Researcher: The target is the protein component of ribonuclease P from Candidatus Absconditabacteria, and the binder is a nanobody.

Target sequence: MLKKRYKLTGKDINFLFKKQNIVHGKYFSFFWFYQYPNRKYNQFAFQVPLKLSKKATTRNFIKRQLFEYIKKKQYEKKTFNGGYYKVFIVFNKKTIAFLKENVESEQKKLIKEQILDFFAFSFNNLNKFLGKR

Starting nanobody: QVQLVESGGGLVQAGGSLRLSCAASGFTSSRFSMYWYRQAPGKEREWVAAINSDPSYPRYADSVKGRFTISRDNAKNTVYLQMNSLKPEDTAVYYCNVYILNRNFVLDDYWGQGTQVTVSA

Folding the sequences together gives this model.
């Protein structure tokens, strides 16, 4: 599991909302801002919506898979064109519809595969954007 | 209810100018990044320009940099796209757009009906 220092706080998320720096991927969108100069790491947060699942266990499972993917790829330590960032990741409206069948049937293996595929695809947009800065 | 209404499109000769307007209602547009997209026949919708909310500053697709200017008038709840030095390849339907994170933390997208811009050779 990704360590707490690499996760955003509620204050960070509110700040990112106010800044409205957004990169839009196909399935996820990314609110972002520059990391503090004295921090040589990225920080992430995910919000899994109630509309996707009313079961906290399912939402926590999804969030855990996404954080484990970030840890596996070591994205908390990666520079993007020499810089580090704060990134809050949200679900696009249509992504809920694509995931709904597997989530409602509680097909955890299929949920994991689909979520990580969607995230990896959408993360390429963020990577390209931050790479051009 | 969130609504976006574009206007100002039309037929113009290459090298000419047009100013598009996007009148917003049902939300305070100054609190959000506002976007212009365009879609040419047979092509995917593509991003053109954005203006952030805090601080309010513009960004542009490479294909329109130096020719297009996005701006906002917060008192009128309206966003503009000034298009100069127009080229035939700028021919498209232009859409105004906003993304709003709802109370369930889903990012909803809202679009206007679009306004046609046609640039003749």
């Amino acid at each position: 599991m990704l360590k707490k220092r690499y996760k955003l706080t509620g204050k960070d998320i509110n700040f990112l909302f106010k800044k409205q720096n957004i990169v839009h991927g196909k399935y996820f969108s990314f609110f972002w801002f520059y990391q503090y100069p004295n921090r040589k790491y990225n920080q992430f947060a995910f919000q899994v919506p109630l509309k996707l699942s009313k079961k906290a266990t399912t939402r926590n499972f999804i969030k855990r898979q996404l954080f484990e993917y970030i840890k596996k790829k070591q994205y908390e330590k990666k520079t993007f064109n020499g810089g580090y960032y704060k990134v809050f990741i949200v679900f696009n409206k249509k992504t809920i519809a694509f995931l709904k069948e597997n989530v409602e049937s509680e097909q955890k293996k299929l949920i994991k595969e689909q979520i990580l595929d969607f995230f990896a695809f959408s993360f390429n947009n963020l990577n390209k954007f931050l790479g051009k800065r | 209810q969130v609504q976006l209404v574009e206007s100002g499109g039309g037929l113009v000769q290459a090298g000419g100018s047009l100013r598009l307007s996007c009148a917003a209602s049902g939300f305070t547009s100054s609190r959000f990044s506002m976007y212009w997209y365009r879609q040419a026949p047979g092509k995917e919708r593509e991003w053109v320009a954005a203006i952030n909310s805090d601080p309010s500053y513009p960004r542009y697709a490479d294909s329109v940099k130096g020719r297009f200017t996005i701006s906002r008038d917060n008192a009128k709840n309206t966003v503009y796209l000034q298009m100069n030095s127009l080229k035939p390849e700028d021919t498209a339907v232009y859409y105004c757009n906003v993304y709003i994170l709802n109370r369930n933390f889903v990012l909803d997208d809202y679009w206007g009906q679009g306004t046609q811009v046609t640039v003749s050779a």

Where does it sit?

Modeller: Across the target's strands and neighbouring helices and loops. With each chain numbered sequentially, not by an antibody scheme, CDR1 and CDR2 meet target Gln20, Asn21 and His24, while CDR3 covers a largely hydrophobic patch including target Phe17, Phe31, Pro49, Val90 and Ile96. All structures and binding effects here are computed and would need experimental confirmation.

Researcher: In CDR3, Phe105 rests against target Gln47. Claim: the p.Phe105Gly candidate and the starting design bind about equally. True or false?

Modeller: True, as predicted binding goes, so the start remains the running best. Glycine only grazes the target, while binder Leu101 gains target Phe88. The ring seems to add little in this design.

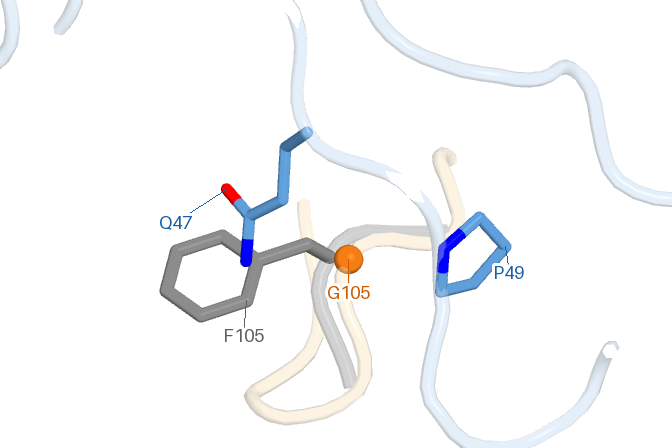
The p.Phe105Gly edit, with the old side chain gray, the new residue orange, and target Gln47 and Pro49 blue. Throughout, dashed lines are the polar contacts of just the one model drawn; only those that persist from model to model count as bonds in the text.

Researcher: Also in CDR3, Leu101 touches target Phe17 and Val90, and Val106 touches target Pro49, Lys93 and Ile96. What's p.Leu101Phe + p.Val106Thr likely to do to binding?

Modeller: Diminish it, by prediction, so neither edit stays. No reliable pose emerges. Extra bulk or added polarity could disturb the hydrophobic patch, but the effects can't be separated.

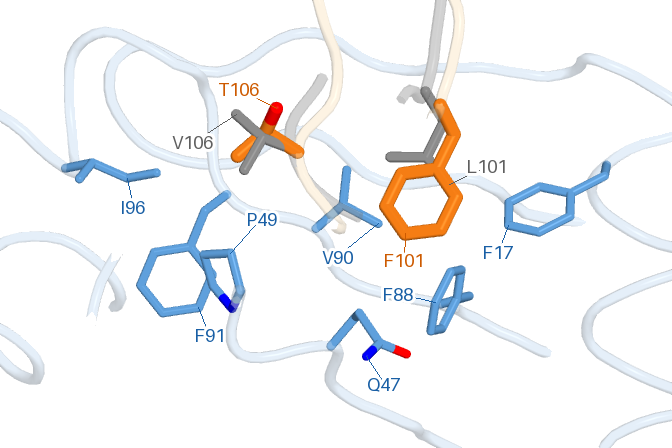
The p.Leu101Phe + p.Val106Thr edits amid target Phe17, Pro49, Val90 and Ile96.

Researcher: Ser33 in CDR1 hydrogen-bonds with target Gln20, and binder Phe105 still meets target Gln47. Should p.Ser33Thr + p.Phe105Gly go into the affinity-maturation round?

Modeller: Optional; modelled binding seems unaffected, and the running best stands. Threonine retains a hydroxyl and the same hydrogen bonds, which may explain the tolerance. Glycine again makes only faint contact.

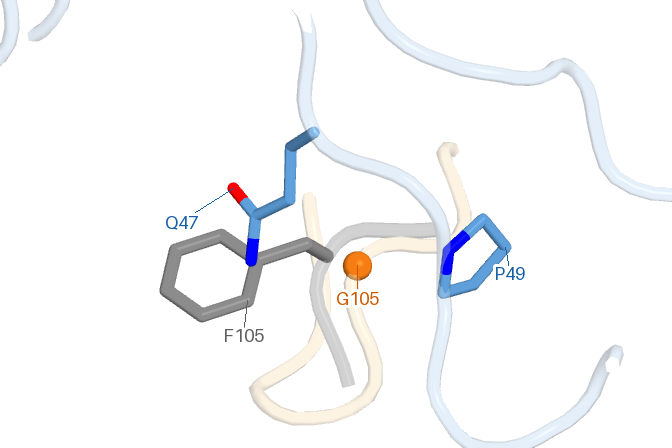
The p.Phe105Gly edit beside target Gln47 and Pro49.

Researcher: Ser53 in CDR2 lies against target Gln20. Claim: p.Ser53Pro and the running best bind about equally. True or false?

Modeller: False; the candidate is predicted to bind better and becomes the running best. Proline keeps that contact, and binder Asn52 gains a hydrogen bond to the target's Gln20 backbone, though binder Leu107 loses target Val90. Proline's restricted backbone may steady the loop in a suitable shape.

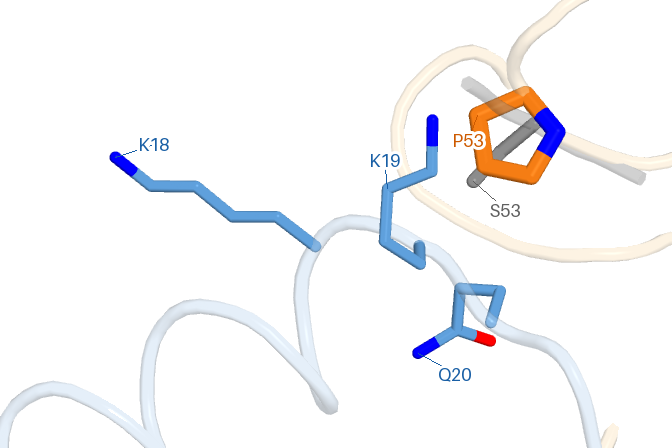
The p.Ser53Pro edit beside target Lys18, Lys19 and Gln20.

Researcher: Tyr57 in CDR2 hydrogen-bonds to target Arg133. What's p.Tyr57Asn likely to do?

Modeller: Enhance binding, the prediction says, so it is carried forward. Asn57 has no lasting target contact. Binder Leu107 regains target Val90, and binder Asn52 loses its new hydrogen bond. These contacts don't clearly explain the gain.

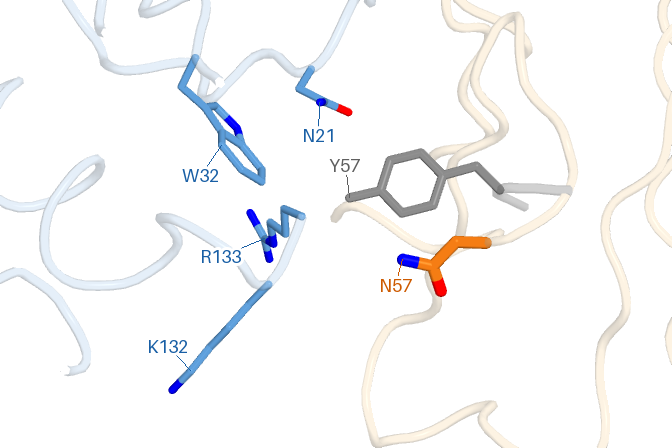
The p.Tyr57Asn edit with target Asn21, Trp32, Lys132 and Arg133.

Researcher: Binder Pro53 sits against target Gln20. Should p.Pro53Val go into the maturation round?

Modeller: No; it is predicted to undermine binding severely, so proline stays. Valine holds no consistent contact with the target. Its branched side chain and freer backbone probably can't reproduce the shape proline gives the loop.

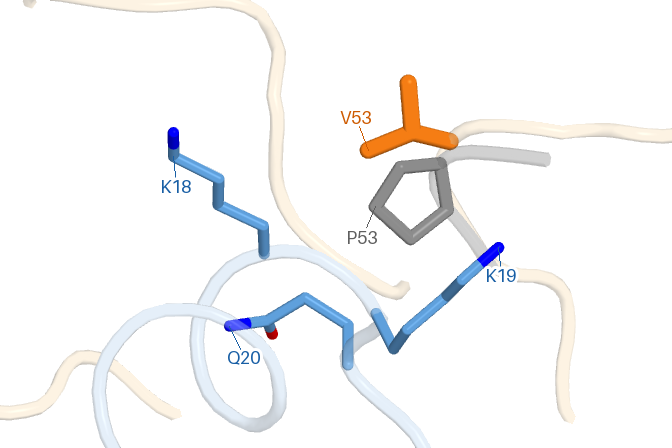
The p.Pro53Val edit near target Lys18, Lys19 and Gln20.

Researcher: Binder Leu101 nestles against target Phe17 and Val90. Claim: p.Leu101Lys leaves binding about the same. True or false?

Modeller: False; computed binding is far worse, and leucine is kept. Lysine still reaches target Phe17, but both it and binder Leu107 lose target Val90. Placing a charge on this hydrophobic surface is probably costly.

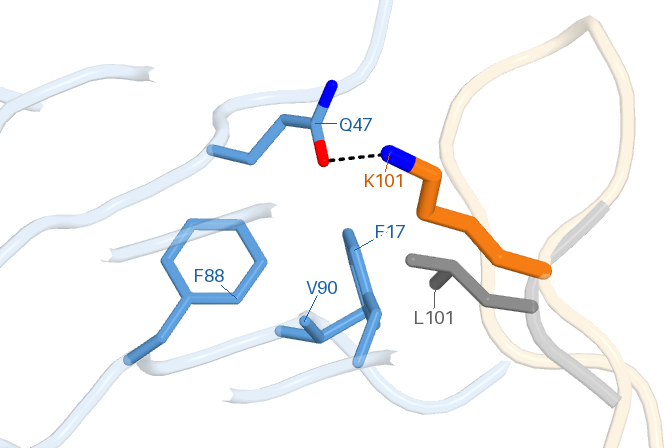
The p.Leu101Lys edit among target Phe17, Gln47, Phe88 and Val90.

Researcher: Binder Val106 touches target Pro49, Lys93 and Ile96. Its neighbour Leu107 touches target Phe31 and Val90, and makes backbone-to-backbone hydrogen bonds with target Phe91 and Lys93. What's p.Val106Phe + p.Leu107His likely to do?

Modeller: Sharply diminish predicted binding, so both are dropped. The candidate can't be placed with confidence. Phenylalanine may be too bulky, or histidine too polar, for a stretch lying so close to the target's backbone.

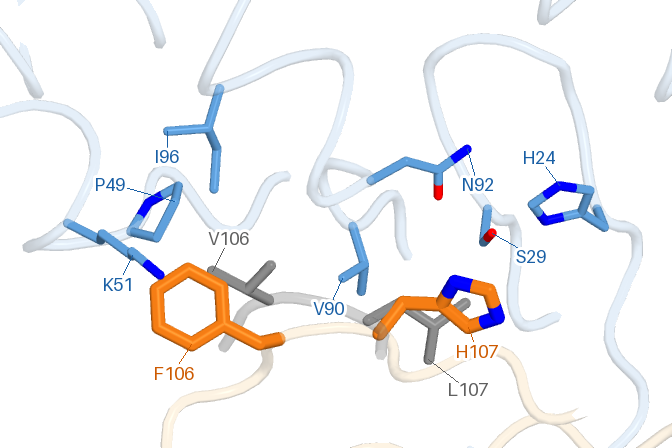
The p.Val106Phe + p.Leu107His edits with target His24, Pro49, Val90 and Ile96.

Researcher: With Pro53 and Asn57 in the binder, its Phe105 still leans on target Gln47. Should p.Phe105Gly go into the round?

Modeller: Optional; predicted binding is about the same, and the running best keeps phenylalanine. Glycine merely brushes target Gln47, Pro49, Val90 and Phe91, suggesting that the ring's contact is worth little here.

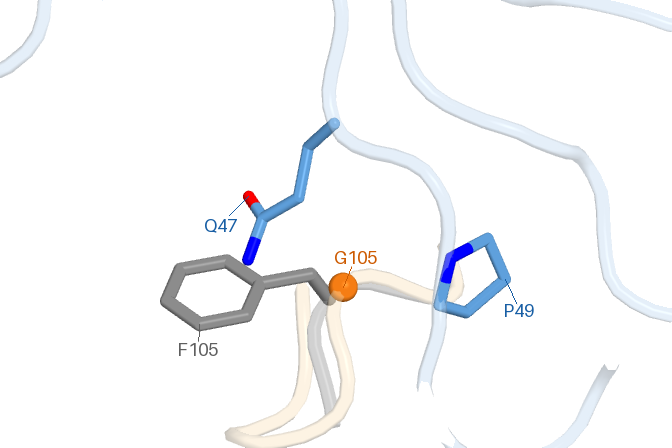
The p.Phe105Gly edit next to target Gln47 and Pro49.

Researcher: Binder Val106 sits among target Pro49, Lys93 and Ile96. Claim: p.Val106Ile and the running best bind about equally. True or false?

Modeller: False; the candidate is modelled to bind better and takes over. Isoleucine keeps those partners and adds target Lys51. Binder Leu101 gains target Phe31 and binder Phe105 gains target Phe88, while binder Leu107 loses target Val90. The extra carbon plausibly fills the space better and resettles CDR3.

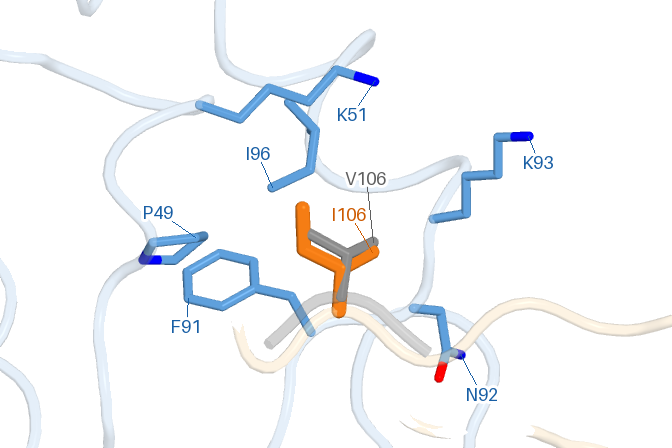
The p.Val106Ile edit among target Pro49, Lys51, Lys93 and Ile96.

Researcher: In CDR2, Pro53 meets target Gln20, while Arg59 lies along target Arg133 and hydrogen-bonds to its backbone. What's p.Pro53Met + p.Arg59Lys likely to do?

Modeller: The expected result is much weaker binding, so neither is adopted. Both new side chains touch the same partners, but the hydrogen bond disappears. Binder Arg31 and Asn52 gain packing against target Lys18 and Gln20, respectively. Losing proline's rigidity, arginine's bond or both may outweigh those additions.

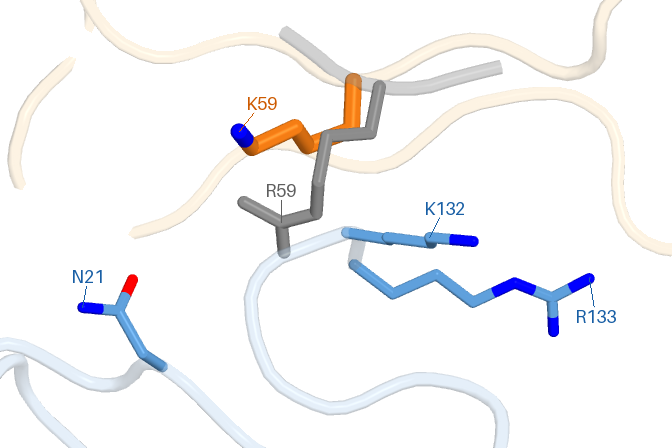
The p.Arg59Lys edit near target Asn21, Lys132 and Arg133.

Researcher: Binder Leu107 contacts target Phe31 and pairs with the backbone of target Phe91 and Lys93, while binder Asp108 just skims that lysine. Should p.Leu107His + p.Asp108Ser go into the round?

Modeller: No; the pair seems to undermine computed binding badly and is set aside. There is no trustworthy pose to inspect. Both candidates containing His107 fare very poorly, which casts suspicion on it, though neither isolates it.

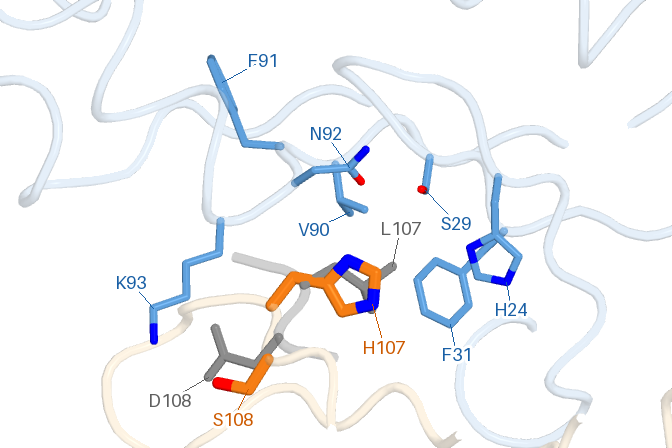
The p.Leu107His + p.Asp108Ser candidate laid onto the earlier design's pose, with target Phe31, Val90, Phe91 and Lys93.

Researcher: Binder Phe105 now touches target Gln47 and Phe88. Claim: p.Phe105Gly and the running best bind about equally. True or false?

Modeller: False; the candidate is predicted to bind worse, so phenylalanine remains. Glycine hardly engages the target, binder Leu101 loses target Phe31, and framework Trp47 loses target Arg133. With Ile106 present, the ring reaches target Phe88 and apparently matters more. An edit that is neutral in one design can be costly in a close relative.

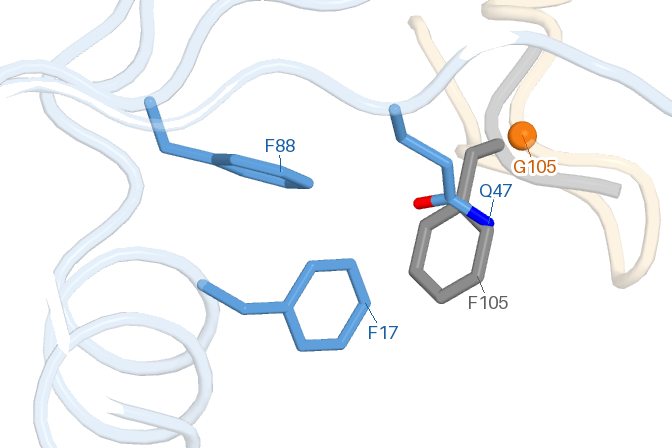
The p.Phe105Gly edit with target Phe17, Gln47 and Phe88.

Researcher: Binder Ile106 contacts target Pro49, Lys51, Lys93 and Ile96. What's p.Ile106Thr likely to do?

Modeller: Diminish modelled binding, so isoleucine stays. Threonine loses both lysines, and binder Leu101 and Phe105 lose target Phe31 and Phe88, respectively. Binder Leu107 and Asp108 pick up target Val90 and Lys93, evidently without compensating. A smaller, polar side chain probably suits this spot less well, since even the lysines offer hydrocarbon stems for packing.

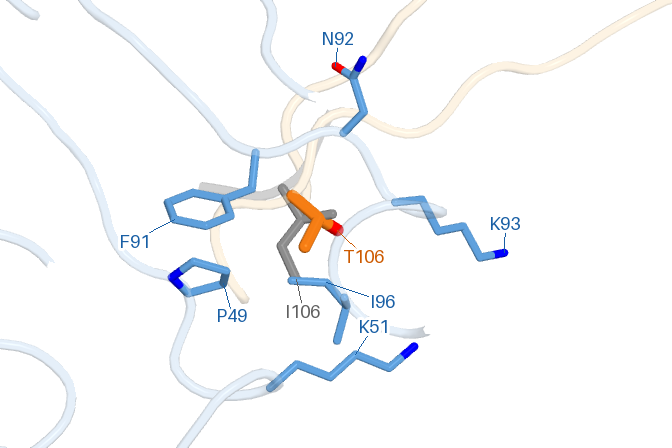
The p.Ile106Thr edit among target Pro49, Lys51, Lys93 and Ile96.

Researcher: Phe32 in CDR1 lightly brushes target Gln20, as Asn104 in CDR3 does target Pro49. Should p.Phe32Tyr + p.Asn104Asp go into the round?

Modeller: Yes; the pair is predicted to boost binding, and both are kept. Tyr32 still scarcely reaches target Gln20. Asp104 settles against target Pro49 and Leu50 and hydrogen-bonds to the backbone of target Leu50 and Lys51. Binder Asp108 also gains packing and a salt bridge with target Lys93. A carboxylate plausibly suits backbone amides in this lysine-rich area, but neither edit appears alone, so the credit stays with the pair.

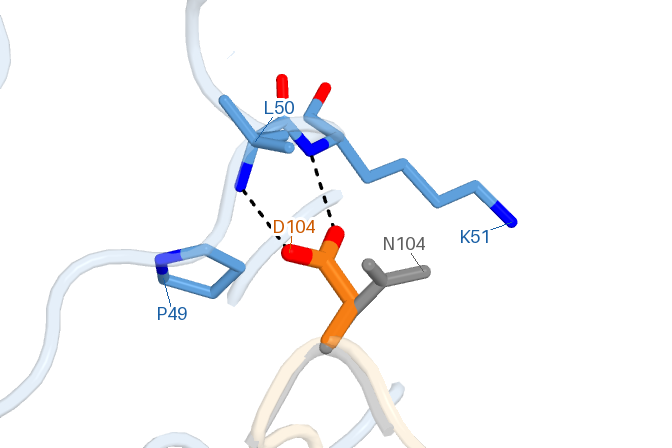
The p.Asn104Asp edit beside target Pro49, Leu50 and Lys51.

Researcher: Which design comes out best overall?

Modeller: The one carrying p.Phe32Tyr + p.Ser53Pro + p.Tyr57Asn + p.Asn104Asp + p.Val106Ile. It is predicted to bind far better than the start, with a confidently modelled interface.

Its sequence: QVQLVESGGGLVQAGGSLRLSCAASGFTSSRYSMYWYRQAPGKEREWVAAINPDPSNPRYADSVKGRFTISRDNAKNTVYLQMNSLKPEDTAVYYCNVYILNRDFILDDYWGQGTQVTVSA

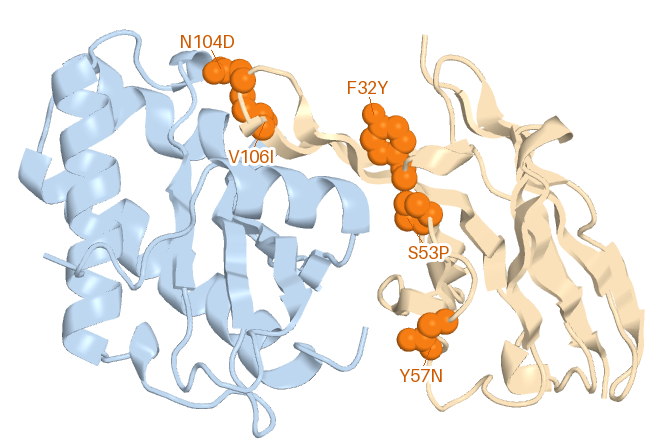
The whole final complex, with the target pale blue, the binder pale orange and side chains that differ from the start as orange spheres.

Researcher: What does this target want from a binder?

Modeller: The predictions favor a hydrophobic CDR3 with acidic residues alongside. Binder Leu101 covers target Phe17, Phe31 and Val90, Ile106 does better than valine or threonine, and the Phe105 ring helps once that isoleucine is present. Binder Leu107 lies against target Phe31 while pairing with the target's backbone. Binder Asp104, favored together with Tyr32, bonds to the backbone at target Leu50 and Lys51, and binder Asp108 meets the charge of target Lys93.

Outside CDR3, they favor proline at binder position 53 and asparagine over tyrosine at 57. The best design retains hydrogen bonds from binder Ser33, Tyr35, Asn52 and Arg59 to target Gln20, His24, Asn21 and Arg133, respectively, with binder Tyr99 and Trp47 adding aromatic packing.

They argue against lysine at binder position 101, threonine at 106, valine at 53, and glycine at 105 beside Ile106. Histidine at 107, serine at 108, phenylalanine at 101 or 106, methionine at 53 and lysine at 59 also warrant caution, though the evidence against them comes only from paired edits.